The target is a kanamycin nucleotidyltransferase C-terminal domain-containing protein from Staphylococcus.

Target sequence: QFFSILPIYDSGGYLEKVYQTAKSVEAQTFHDAICALIVEELFEYAGKWRNIRVQGPTTFLPSLPVQVAMAGAMLIGLHHRICYTTSASVLTEAVKQADLPSGYGHLCQFVMSGQLSDSDKLLESLEHFWNGIQEWTERHGYIVDVSKRIPF

Starting minibinder sequence: MKISFWADFLLKFEIKQIAKVLNDEERDDFKRFVRRMSDDDVIEKLRKMIEFVEKLLKKVKDPERRERIEKLLDQLISLLEYFSEASSS

All structures and effects on binding here are computed, and none has been tested experimentally.

The first step mutates binder serine 78 to leucine, and the variant scores below the starting design. Ser78, in helix 4, rests against the target's Glu26. With leucine there, the complex can no longer be modeled reliably, which suggests that this spot has little room for a larger side chain.

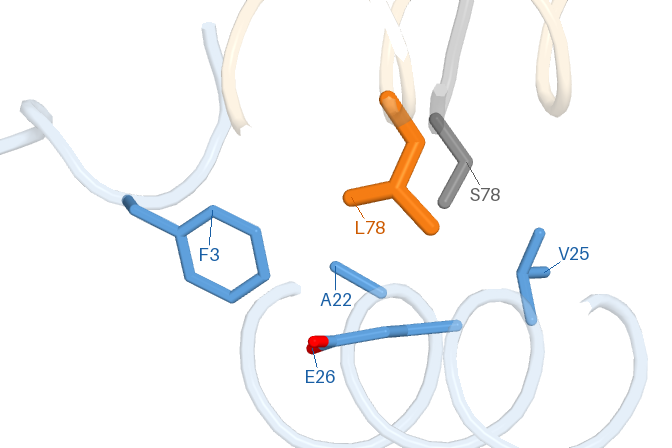
Serine 78 to leucine near target Val25 and Glu26, with the old side chain in gray, the new one in orange and target residues in blue. Dashes in these pictures mark polar contacts in a single prediction; a bond that most other predictions lack is treated as absent in the text.

Next, tryptophan 6 to phenylalanine and phenylalanine 9 to arginine go in together, and the pair is predicted to be deleterious. Both positions are in binder helix 1. Trp6 contacts target Phe30, Met74, Leu78 and Ile82 and hydrogen bonds to the Ile82 backbone, while Phe9 lies against Leu37, Glu41, Met74 and Leu78. The variant has no dependable placement. A charged arginine on this mostly hydrophobic patch is a plausible cause, but the two effects cannot be separated.

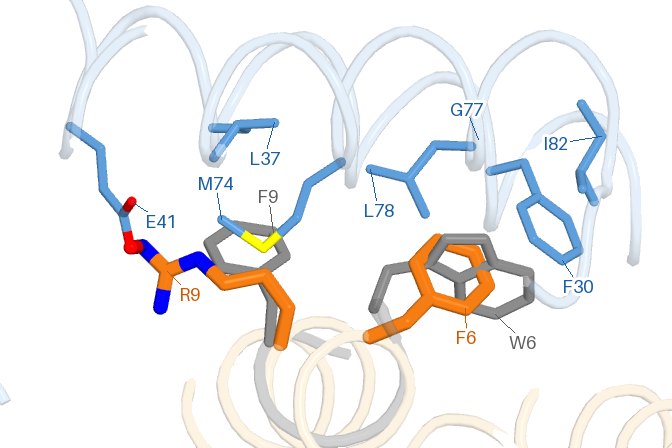
Tryptophan 6 to phenylalanine and phenylalanine 9 to arginine, with target Phe30, Leu37, Glu41, Met74 and Leu78.

Lysine 16 to alanine is inferior by the score. In helix 1, Lys16 forms a salt bridge with target Glu40. Alanine has neither the reach nor the charge to replace it, and the binding mode becomes uncertain, so the ion pair probably helps position the helix. The starting design remains the running best.

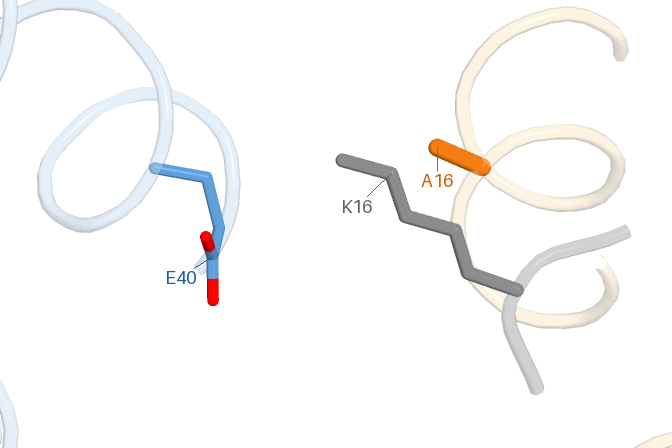
Lysine 16 to alanine beside target Glu40.

The following step combines isoleucine 3 to asparagine with serine 78 to alanine and is predicted to be beneficial, so both mutations enter the running best. Ile3, in the binder's N-terminal loop, only grazes target Cys83, and Asn3 makes no lasting contact. Ala78 keeps the contact with Glu26 and adds Val25. Elsewhere, binder Tyr82 picks up target Glu26, while binder Ser4 loses Cys83. A small nonpolar side chain at 78 may sit well beside a valine where leucine is too bulky, although neither mutation can be credited alone.

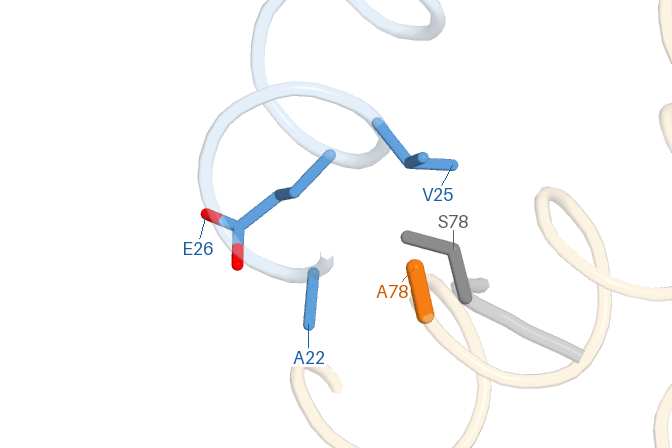
Serine 78 to alanine with target Ala22, Val25 and Glu26.

With tryptophan 6 to lysine, the design scores far below the running best. Trp6 now touches target Phe30, Met74, Gly77, Leu78, Ile82, Cys83 and Tyr84 and still makes its backbone hydrogen bond. The lysine variant yields no trustworthy complex, likely because these largely nonpolar surroundings offer nothing to compensate a charge.

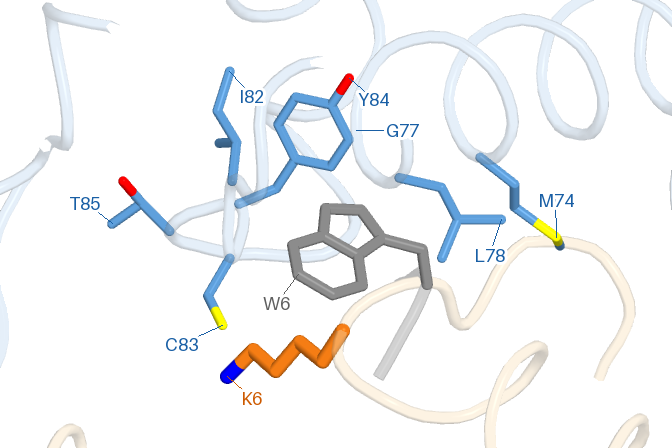
Tryptophan 6 to lysine among target Met74, Gly77, Leu78, Ile82, Cys83 and Tyr84.

Glutamate 14 to arginine is predicted to be strongly deleterious. Glu14, in helix 1, only brushes target Thr29, yet reversing its charge leaves the binder without a clear placement. That faint contact does not explain so large an effect.

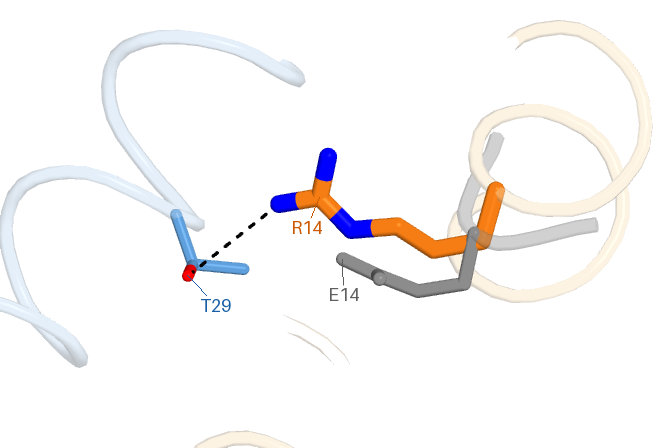
Glutamate 14 to arginine near target Thr29.

Changing phenylalanine 13 to glutamate gives a design that is far inferior by the score. The Phe13 ring, also in helix 1, covers target Asp32, Ala33 and Ala36, and the model loses confidence in the complex once it is replaced. Small alanines leave a surface that a broad ring can lie on, whereas glutamate presumably covers it poorly and brings a like charge close to Asp32.

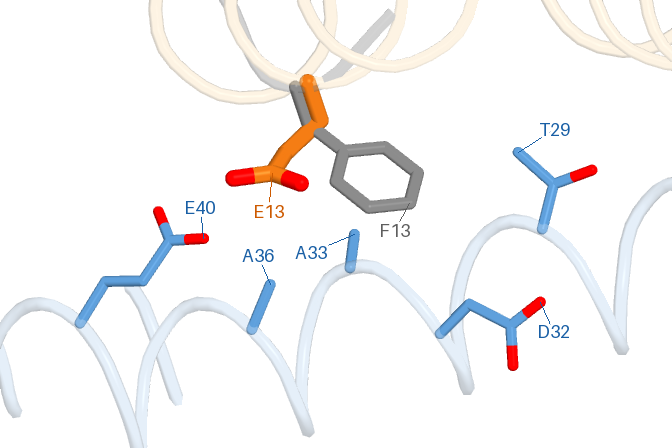
Phenylalanine 13 to glutamate, with the variant laid onto the earlier design's pose, beside target Asp32, Ala33 and Ala36.

The next mutation, tyrosine 82 to glutamine, scores well below the running best. From helix 4, Tyr82 presses against target Glu26, Phe30 and Arg81 and hydrogen bonds to the Arg81 backbone. No convincing arrangement emerges with glutamine. It can form hydrogen bonds too, so the missing feature is probably the aromatic ring, a natural partner for phenylalanine and arginine.

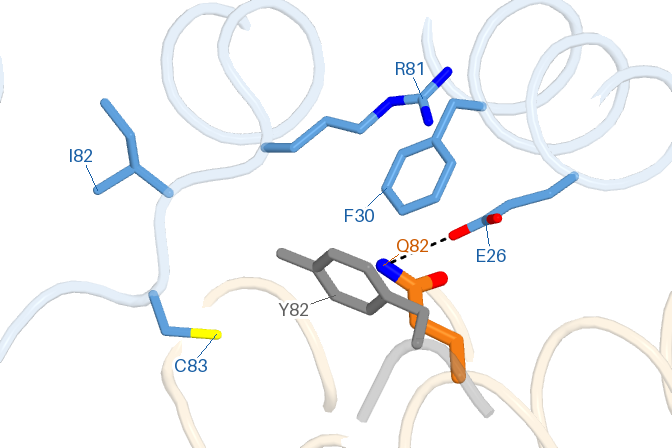
Tyrosine 82 to glutamine with target Glu26, Phe30 and Arg81.

Together, phenylalanine 9 to isoleucine and lysine 16 to methionine are predicted to be highly deleterious. In the running best, Phe9 spans target Ala33, Leu37, Glu41, Met74 and Leu78, and Lys16 pairs with Glu40. The variant gives up both the ring and the charge, and its docking is unresolved. The result agrees with the earlier loss of Lys16, but either mutation could be responsible.

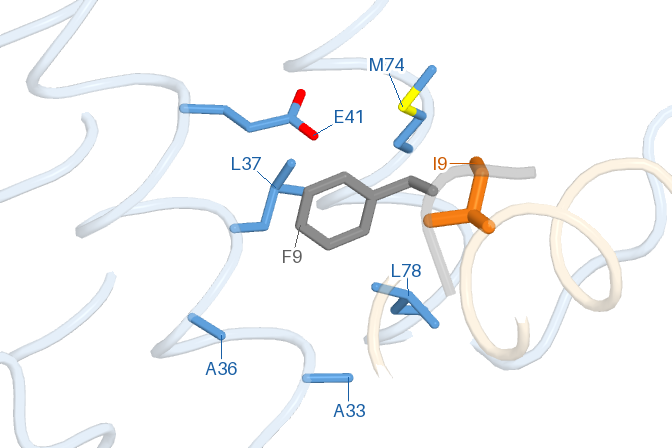
Phenylalanine 9 to isoleucine among target Ala33, Leu37, Glu41, Met74 and Leu78.

Another step pairs phenylalanine 13 to leucine with leucine 79 to isoleucine, and it is much inferior by the score. Phe13 sits over target Asp32, Ala33 and Ala36, while Leu79 in helix 4 meets Thr29 and Phe30. Both replacements are hydrophobic, yet no reliable complex results. Shape may be the issue, since leucine lacks a flat face and isoleucine branches closer to the backbone, though their shares are unknown.

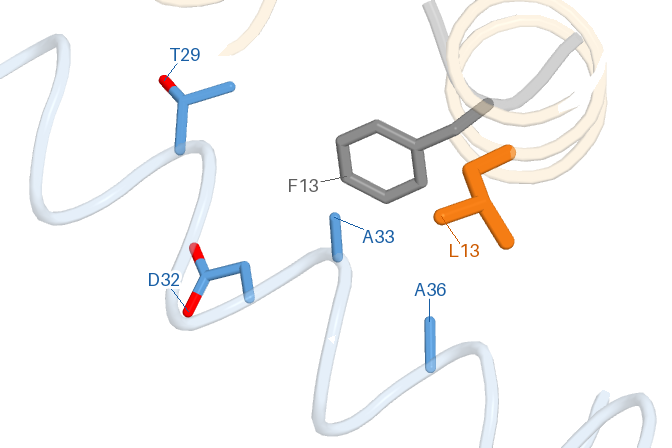
Phenylalanine 13 to leucine with target Thr29, Asp32, Ala33 and Ala36.

For glutamine 75 to lysine, the design scores far below the running best. Gln75, in helix 4, makes only glancing contact with target Val25 and Thr29. With lysine the binder's position is poorly defined, a result those contacts do little to explain.

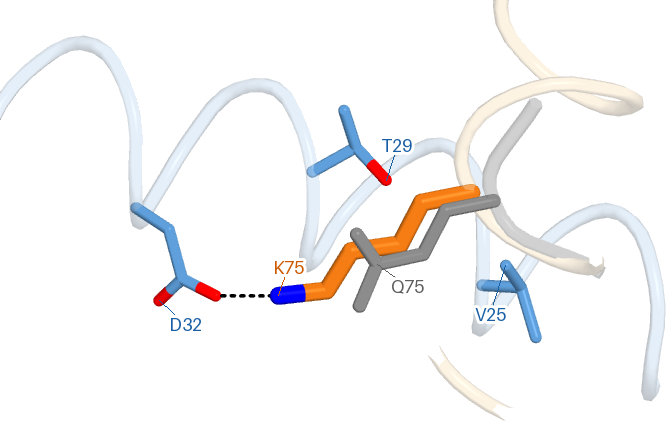
Glutamine 75 to lysine near target Val25, Thr29 and Asp32.

Glutamine 75 to leucine, made along with glutamate 81 to methionine, is predicted to be very deleterious. Gln75 lies at the edge of the interface, and binder Glu81, on the same helix, has no consistent target contact. Making both nonpolar produces no credible complex, so extra hydrophobic surface here is no automatic gain. Which mutation matters is unclear.

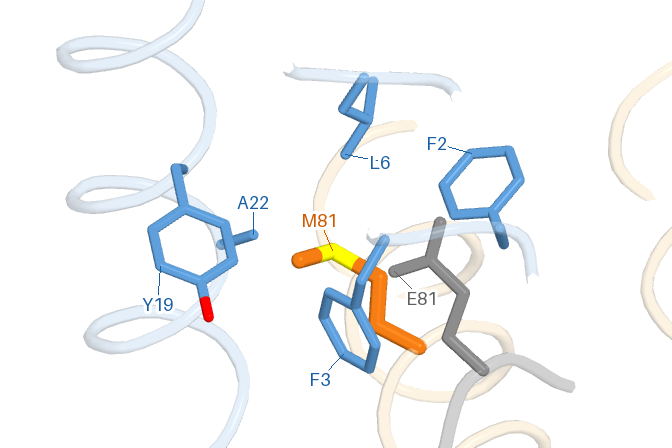
Glutamate 81 to methionine with target Phe2, Phe3, Leu6, Tyr19 and Ala22.

Glutamine 75 to glutamate is far inferior by the score. The side chain keeps nearly the same shape beside target Val25 and Thr29 but gains a negative charge, and the predicted placement again becomes unreliable. As both charges fare badly, a neutral polar group may suit this spot, although the light contacts cannot establish why.

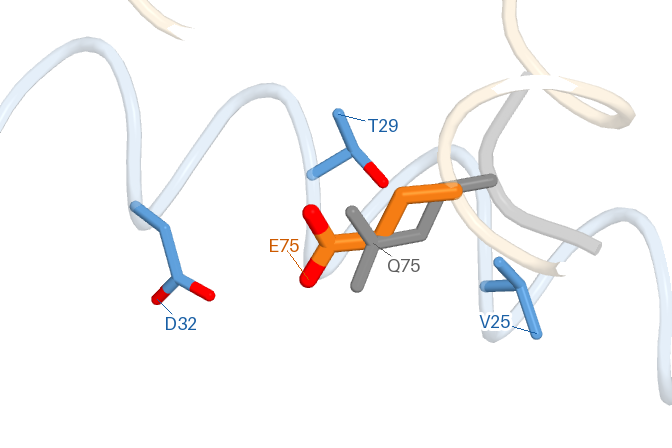
Glutamine 75 to glutamate near target Val25, Thr29 and Asp32.

On its own, phenylalanine 9 to leucine scores a long way below the running best. Leucine preserves the hydrophobic character facing target Leu37, Met74 and Leu78, but the complex is no longer modeled with confidence. The site seems to need the size and flatness of the ring, which would also fit the arginine and isoleucine variants.

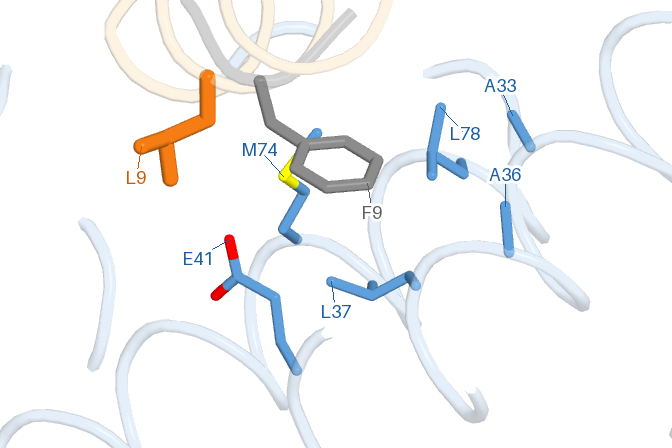
Phenylalanine 9 to leucine among target Ala33, Leu37, Glu41, Met74 and Leu78.

Tyrosine 82 to phenylalanine is superior by the score and is carried into the running best. Phe82 retains the contacts with target Glu26, Phe30 and Arg81, while the hydrogen bond to the Arg81 backbone disappears. Taken with the glutamine result, this suggests that the ring does the useful work. The hydroxyl may cost more to strip of water than its hydrogen bond repays.

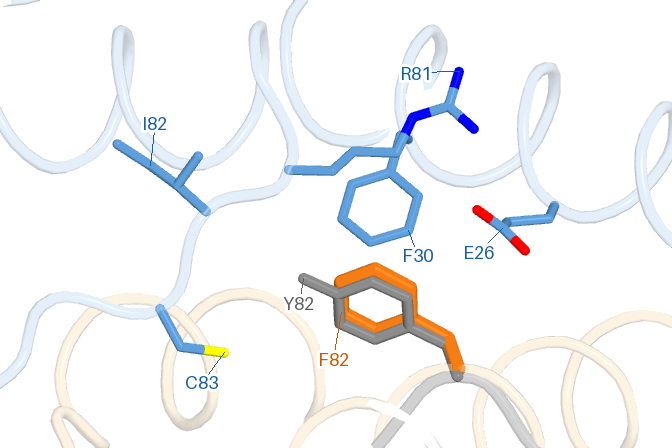
Tyrosine 82 to phenylalanine with target Glu26, Phe30 and Arg81.

Leucine 10 to isoleucine is predicted to be neutral, and the running best keeps leucine. In that design, Leu10 in helix 1 touches target Phe30, whereas Ile10 also reaches Ala33 and Leu78. Binder Ser4 regains target Cys83, and Trp6 adds a hydrogen bond to the Gly77 backbone. The position appears to accept either isomer, and the additional contacts bring no clear predicted advantage.

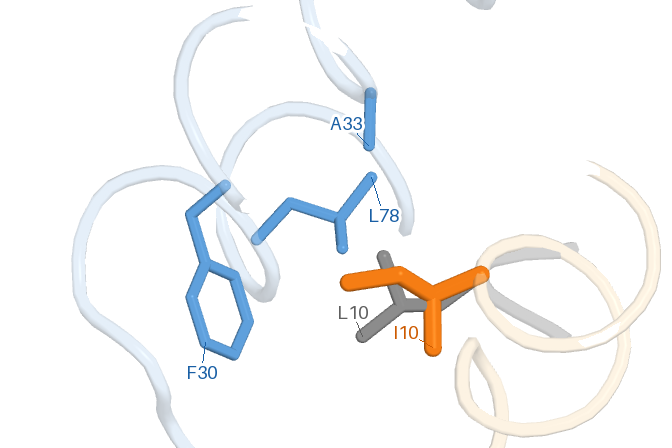
Leucine 10 to isoleucine with target Phe30, Ala33 and Leu78.

With tryptophan 6 to isoleucine, the design scores far above the running best and replaces it. Ile6 keeps target Met74, Gly77, Leu78, Ile82 and Cys83, but gives up tryptophan's contacts with Phe30, Arg81 and Tyr84 and its hydrogen bond to Ile82. Meanwhile, binder Ser4 and Phe83 both come into contact with target Cys83. A compact hydrophobic side chain may fit this site better and let its neighbors settle closer. The lysine result then points to a need for nonpolar character rather than for tryptophan itself.

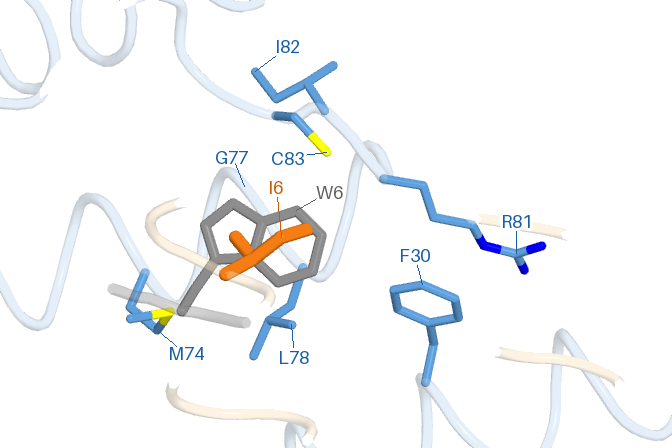
Tryptophan 6 to isoleucine among target Phe30, Met74, Gly77, Leu78, Ile82 and Cys83.

That design is the overall best, carrying isoleucine 3 to asparagine, tryptophan 6 to isoleucine, serine 78 to alanine and tyrosine 82 to phenylalanine. It scores far above the start, and its interface is modeled with confidence.

Final sequence: MKNSFIADFLLKFEIKQIAKVLNDEERDDFKRFVRRMSDDDVIEKLRKMIEFVEKLLKKVKDPERRERIEKLLDQLIALLEFFSEASSS

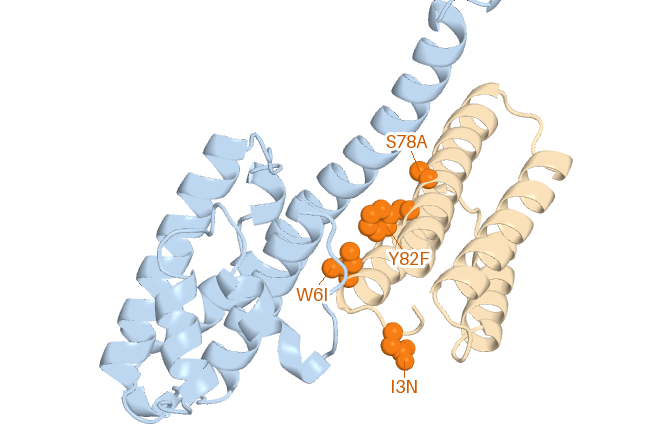
The whole final complex, with the target in pale blue, the binder in pale orange and side chains that differ from the start as orange spheres.

The predictions favor a binder that covers the target's hydrophobic surface around Phe30, Met74 and Leu78 with closely fitted side chains from two helices. In helix 1, that means compact Ile6, aromatic rings at 9 and 13, and leucine or isoleucine at 10. Phe5, which is never mutated, extends this cover toward target Met70, Tyr84 and Val90. Positive charges complement the acidic edge, with Lys16 pairing with target Glu40 and, in the final model, Lys12 with Glu41.

In helix 4, the predictions favor a small residue at 78 against target Val25 and Glu26, and a plain phenyl ring at 82 against Phe30 and Arg81. Leu79 and Phe83 complete this side, although neither is tested alone. The changes to avoid are charges at the hydrophobic positions, bulk at 78, loss of the rings at 9, 13 or 82, and loss of the charge at 16. Binder Glu14 and Gln75 are best left alone despite their faint contacts. Throughout, fit appears to count for more than added contacts, since both Ile6 and Phe82 give up a hydrogen bond and are still predicted to be beneficial.